# Substitutions in a nanobody designed against the molybdopterin synthase sulfur carrier subunit

Target, the molybdopterin synthase sulfur carrier subunit: MSVKIIYFAWVREKIGKGEDVIELPAATTTVGQLISHLKRFGEEYEAAFEHENVIRAAINQEHAEHDEPIRNGDEVAFFPPMTGG

Starting nanobody (VHH): QLQLQESGPGLVKPSETLSLTCTVSGGSVISADYWLGWIRQPPGKGLEWIGHILDGRYPFYNPSLENRVTISVDTSKNQFSLKLSSVTAADTAVYYCARADADAELFLLADYRGQGTLVTVSS

In silico complex, binder last:
Amino acid sequence: MSVKIIYFAWVREKIGKGEDVIELPAATTTVGQLISHLKRFGEEYEAAFEHENVIRAAINQEHAEHDEPIRNGDEVAFFPPMTGG
Amino acid sequence: QLQLQESGPGLVKPSETLSLTCTVSGGSVISADYWLGWIRQPPGKGLEWIGHILDGRYPFYNPSLENRVTISVDTSKNQFSLKLSSVTAADTAVYYCARADADAELFLLADYRGQGTLVTVSS
């Protein structure tokens, strides 16, 4: 499964680049499982996703919860939380 | 130096669409590091978050307004906009455009805010 990943704000700064295109095992099926997979890539990824529960995601420019399924060819963005108040 | 300036009609009829534009100078409307958005203050009430958008692509709206709100970005003019449809007297407020660091937790506490513009919905 192939996905494009885009990183914003402090997530991007910690990883050291703005995007990845990666191949995922078939067992990686949700945003949360994608994060777990990315944390294995190196120390910068582990640092970026250390508190993964605060990181927001979007799939194809639509907000996504961490239990949301991802599909081949999806674009997944990660960014810090911002609440209205 | 970053500046935000609201523009648009100060008077809108009920059931019509409120439309405001924020002109940004000293910064870009497309950024991986900043949220752009809108807040308002109805007369005699506190600030209310309307919505915000990251990088012109990832909008988030107050759930109480979600079906009526659109925030968009015009990179050619370095502007972003608010459209609020089907307005009533309850939408009378001072409207502010704002920018918040994407690392901030609350948009209502944005570091940069325009002067505000009063929009009155007249019956």

The site on the target comprised a strand surface bearing F8, R56, A58, A77 and F79, the nearby loop residues Q61 and H63, a helix carrying W10 and R12, and the C-terminal tail from P80 onward. In the starting binder, CDR1 and CDR2 covered the two phenylalanines while CDR3 ran along the tail.

All structures and rankings here were predicted computationally, and none was tested by experiment. Residues are numbered sequentially along each chain, without an antibody numbering scheme. Each trial was compared with its parent sequence, the best design up to that point.

## Trial 1: D55->F and F60->V

Substituting D55->F and F60->V in CDR2 gave a design that ranked lower, and the parent sequence was kept. Binder D55 had rested against target F8, and binder F60 against target H63 and F79. The variant could not be placed reliably, so its contacts were unknown. Valine may have been too short to replace the ring at position 60, but the two substitutions were not separated.

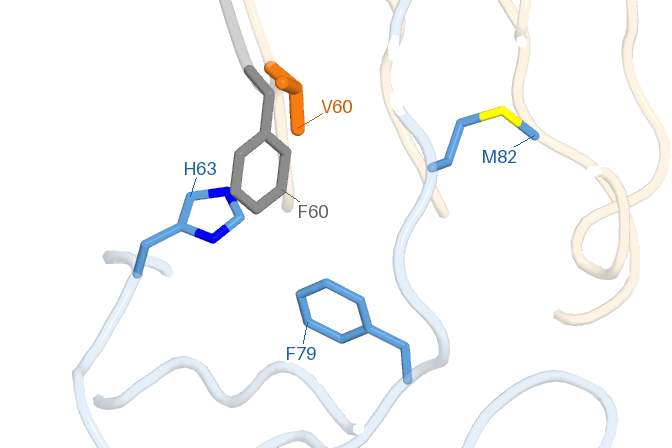
Binder F60->V beside target H63, F79 and M82, with the old side chain in gray, the new one in orange and target residues in blue. Each close-up shows one of several predicted models, with close polar atoms joined by dashes; only those that persist from model to model count as bonds in the text.

## Trial 2: D101->S and E105->T

With D101->S and E105->T in CDR3, the ranking was essentially unchanged, and neither was adopted. Binder position 101 only grazed target M82 as either residue. Threonine at 105 preserved the hydrogen bonds to target T83, which used the binder's main chain and so did not require a glutamate.

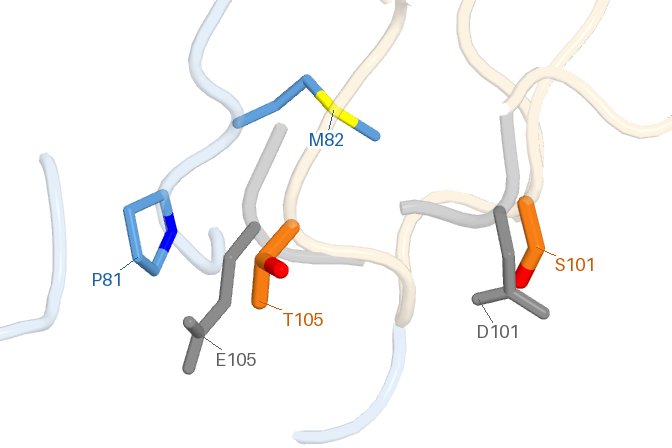
Binder E105->T and D101->S with target P81 and M82.

## Trial 3: P59->R and L106->D

The pair P59->R in CDR2 and L106->D in CDR3 ranked far higher and gave the new parent sequence. Binder L106 had only brushed the target's tail, whereas D106 formed a hydrogen bond to the backbone of target G85. Binder P59 had made no consistent contact, and R59 lightly touched target Q61 and H63.

The surrounding interface also shifted. Target R56 gained packing from binder W35 and F60 and a hydrogen bond from binder H52. Binder A32 and H52 lost their hydrogen bonds to the backbone of target A9 and M82, respectively, and binder D33 lost its salt bridge with target R12. A polar residue may have suited the tail's backbone better than leucine, and removing proline may have let CDR2 settle around R56, but neither could be credited alone.

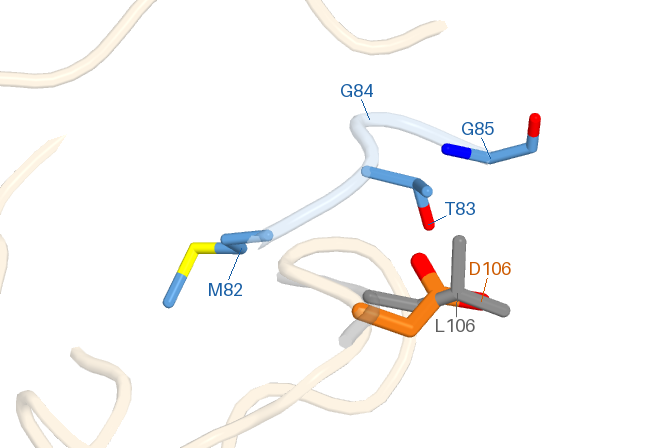
Binder L106->D with target M82, T83, G84 and G85.

## Trial 4: E105->W and F107->L

Introducing E105->W and F107->L into CDR3 sent the design far lower in rank, and both were discarded. In the parent sequence, both positions formed main-chain hydrogen bonds with target T83, and binder F107 also lay against target M82. No dependable complex was predicted for the variant. Loss of the ring beside methionine and the added bulk of tryptophan were both possible causes.

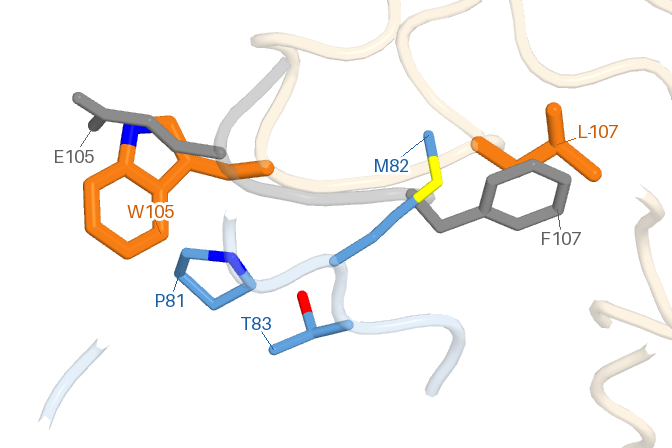
Binder E105->W and F107->L with target P81, M82 and T83.

## Trial 5: A32->R and W35->Y

The CDR1 variant carrying A32->R and W35->Y ranked far lower and was dropped. Binder R32 stayed against target F8 and added a salt bridge with target E19. Binder W35 had spanned target R56, F79 and M82, but Y35 retained only M82. Binder H52 and F60 also lost target R56, and binder Y58 lost target F79. Further salt bridges, from binder D33 to target R12 and binder R57 to target E75, apparently could not offset the loss of central packing.

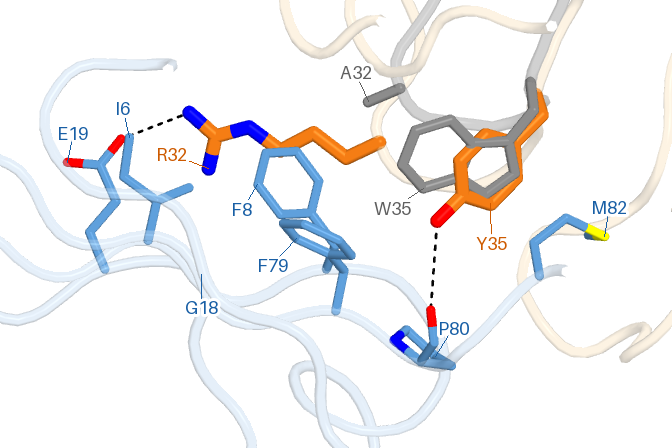
Binder A32->R and W35->Y with target residues including F8, E19, F79 and M82.

## Trial 6: W35->Y and E105->I

Combining W35->Y with E105->I also ranked far lower, leaving the parent sequence in place. Binder I105 kept the main-chain bonds to target T83, while Y35 again held only target M82. The same neighboring contacts with target R56 and F79 disappeared as in trial 5. This repetition suggested that tyrosine could not substitute for the larger indole, although isoleucine may have contributed.

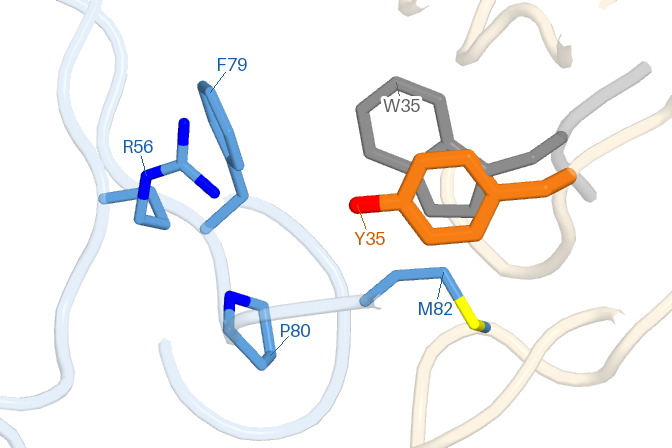
Binder W35->Y with target R56, F79, P80 and M82.

## Trial 7: A32->E and R57->L

A32->E in CDR1 and R57->L in CDR2 together ranked higher and were carried forward. Binder E32 maintained the contact with target F8 and added a salt bridge to target R12. Binder position 57 lay against target Q61 as either arginine or leucine. The new charge pair was the more evident explanation, though it was not tested alone.

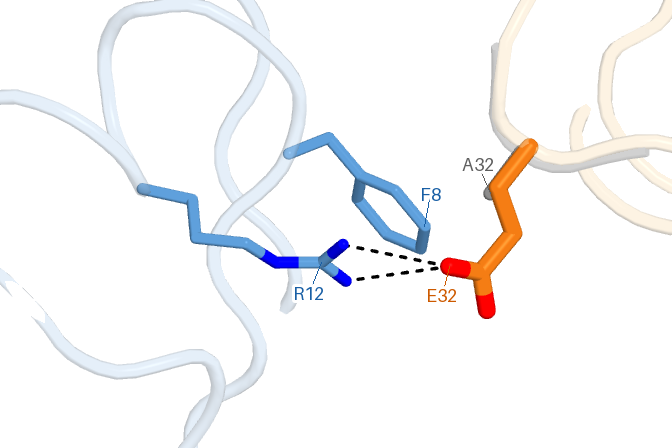
Binder A32->E with target F8 and R12.

## Trial 8: H52->Q and E105->I

The design with H52->Q in CDR2 and E105->I in CDR3 ranked far lower and was set aside. Binder Q52 still contacted target M82 but lacked histidine's hydrogen bond to target R56. Binder I105 preserved the bonds to target T83, while nearby binder F107 came away from M82. The flexible glutamine may have positioned its acceptor less well than the imidazole did, or isoleucine may have disturbed the loop.

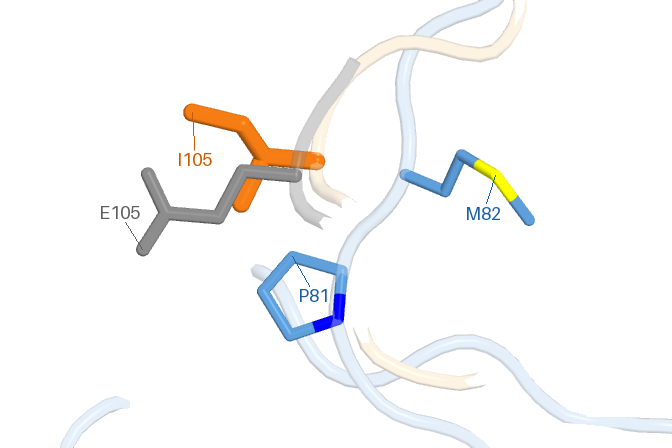
Binder E105->I with target P81 and M82.

## Trial 9: L57->R, D101->S and A110->P

Together, L57->R, D101->S and A110->P ranked higher, and all three entered the parent sequence. The restored binder R57 met target Q61 as leucine had. In CDR3, S101 still only skimmed target M82, and position 110 had no persistent target contact before or after. The contacts therefore did not explain the gain. Proline might have restrained CDR3 in a useful conformation.

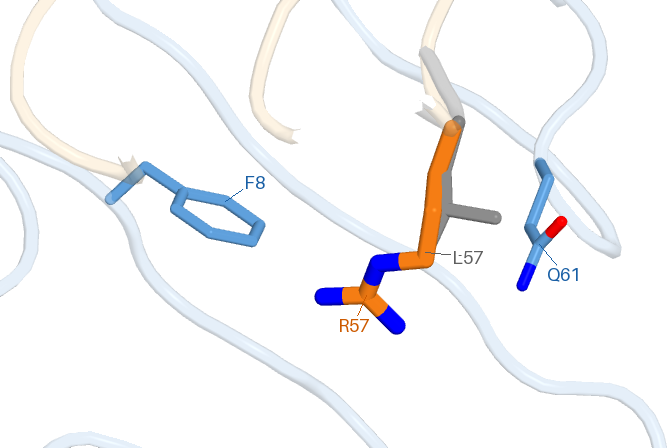
Binder L57->R with target F8 and Q61.

## Trial 10: L54->F and E105->Y

After L54->F in CDR2 and E105->Y in CDR3, the design ranked about level with the parent sequence, which was retained. Binder F54 covered target F8 and F79 just as leucine had, and binder Y105 kept the main-chain bonds to target T83. The aromatic side chains seemed to be accommodated, but they found no new partners.

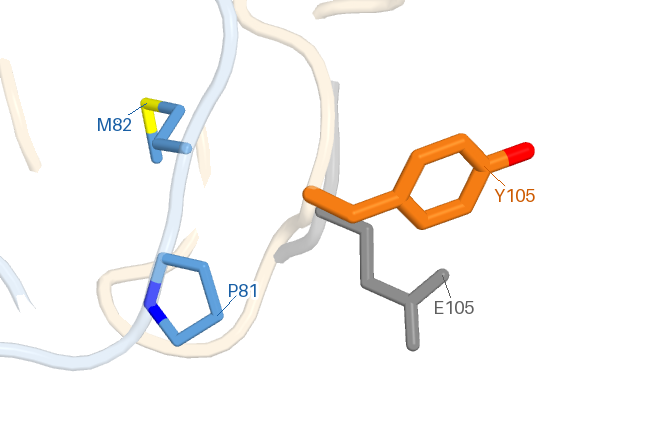
Binder E105->Y with target P81 and M82.

## Trial 11: W35->Y and F107->L

Pairing W35->Y with F107->L produced a far lower ranking, and neither was kept. Binder W35 had packed against target R56, F79 and M82, whereas Y35 made only glancing contact with F79 and P80. Binder L107 lost both the packing against target M82 and the backbone bond to T83. Binder H52 also lost its bond to target R56, and binder F60 left target H63. Shrinking two side chains around M82 probably removed much of the support for the tail.

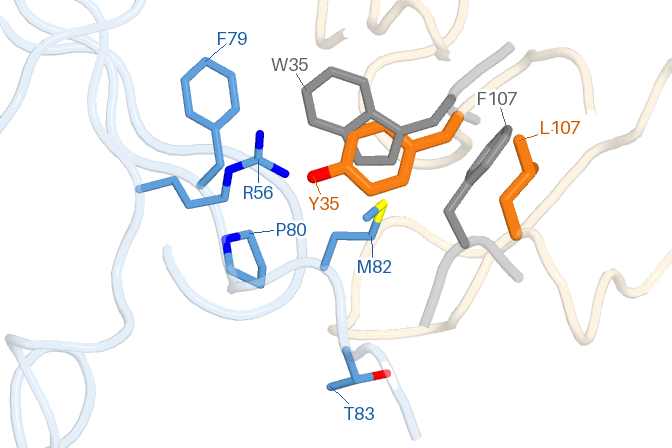
Binder W35->Y and F107->L with target R56, F79, P80, M82 and T83.

## Trial 12: R59->H and A100->M

R59->H in CDR2 with A100->M in CDR3 ranked far lower, so the parent sequence stood. Binder H59, like arginine, scarcely reached target Q61 and H63. Binder M100 packed against target M82, where alanine had made no stable contact. These contacts did not account for the decline. Crowding near M82 or loss of the positive charge at 59 remained possibilities.

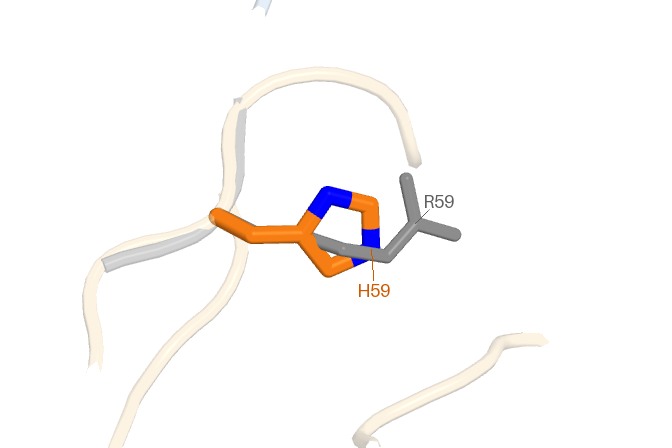
Binder R59->H, with no target residue near enough to be drawn.

## Trial 13: F60->W and F107->G

The variant bearing F60->W and F107->G ranked far lower and was not pursued. Binder F60 had contacted target R56, H63 and F79, and binder F107 had engaged target M82 and T83. The prediction gave no reliable arrangement for the new complex. Glycine removed the ring at 107 and probably loosened CDR3, while tryptophan may have been too large at 60.

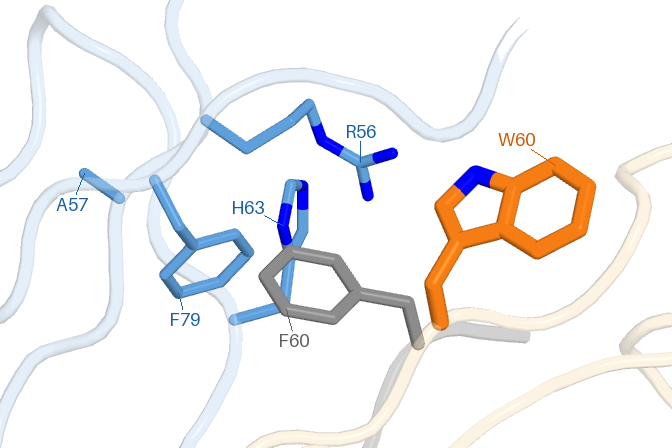
Binder F60->W with target R56, A57, H63 and F79.

## Trial 14: R57->H, Y58->N and D103->M

With R57->H, Y58->N and D103->M, the design ranked far lower, and the parent sequence was unchanged. Binder Y58 had covered target F8, A58, Q61, A77 and F79, with binder R57 also against Q61. Binder D103 had packed against target W10 and hydrogen-bonded to its backbone. The variant's placement was too uncertain to assign contacts. A small polar asparagine was plausibly a poor match for the largely hydrophobic patch under Y58, but its effect was not isolated.

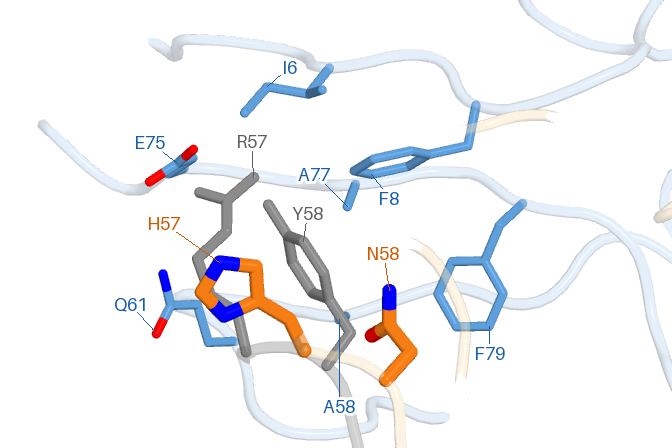
Binder Y58->N and R57->H with target residues including F8, A58, Q61, A77 and F79.

## Trial 15: D103->Y and A104->S

The CDR3 substitutions D103->Y and A104->S left the ranking about the same and were not retained. Binder Y103 gave up the bond to the target W10 backbone, but packed against target A9, W10 and E13 and hydrogen-bonded to R12 and E13. Binder A104 had rested on target M82, whereas S104 only grazed P81 and M82. Gains at the helix may have been balanced by losses at the tail.

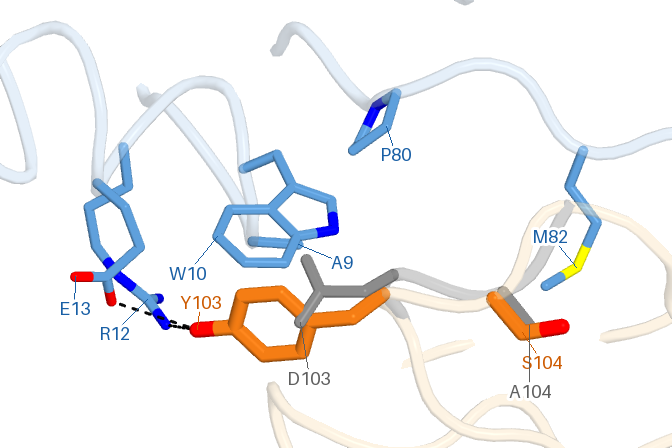
Binder D103->Y and A104->S with target A9, W10, R12, E13, P80 and M82.

## Trial 16: H52->Q, A104->F and E105->Y

The combination of H52->Q, A104->F and E105->Y ranked lower and was rejected. Binder Q52 again lacked the hydrogen bond to target R56, and binder W35 lost its contact there too. Binder F104 traded alanine's packing against target M82 for a marginal contact with P81, while binder Y105 covered both and kept its bonds to T83.

Along the target's tail, binder W49 gained contact with T83 and binder F60 with M82, while binder F107 left M82 and altered its hydrogen bonding to T83. This rearrangement apparently did not make up for the contacts lost.

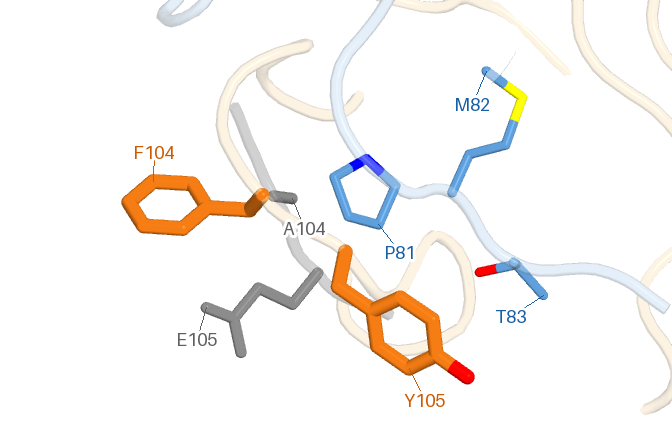
Binder E105->Y and A104->F with target P81, M82 and T83.

## Final design

The best design came from trial 9 and ranked far higher than the start. It carried A32->E, P59->R, D101->S, L106->D and A110->P, and its interface was predicted with confidence.

Final sequence: QLQLQESGPGLVKPSETLSLTCTVSGGSVISEDYWLGWIRQPPGKGLEWIGHILDGRYRFYNPSLENRVTISVDTSKNQFSLKLSSVTAADTAVYYCARASADAEDFLLPDYRGQGTLVTVSS

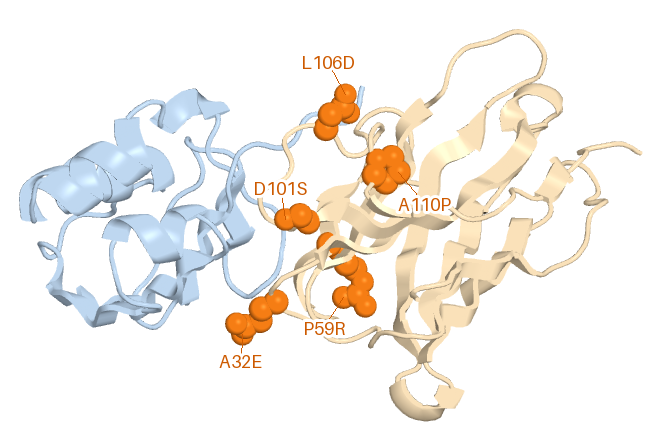
The final complex, with the target in pale blue, the binder in pale orange and side chains that differ from the start as orange spheres.

## What the target wants from a binder

The predictions favored an aromatic and hydrophobic center: binder W35 and F60 against target R56 and F79, and binder Y58 with leucine or phenylalanine at 54 over target F8 and F79. They also favored binder H52 as a hydrogen-bond partner for target R56, and acidic residues near target R12, which paired with both E32 and D33 in the final binder.

Along the target's tail, the preferred design used main-chain bonds from binder positions 105 and 107 to T83, with binder A104 and F107 against M82 and binder W49 and L108 against G84. Binder D106 and R59 were favored as a pair, and S101 and P110 in combination with R57. Position 105 accepted threonine or tyrosine in designs of unchanged rank.

The predictions argued against shrinking binder W35 or F107 and against glutamine at 52. Designs that replaced Y58 or F60, or combined H59 with M100, also ranked lower. Because substitutions were always made in groups, the recurring patterns were the firmest guidance: extra salt bridges or packing at the edges did not rescue designs that lost contacts around target R56, F79 and M82.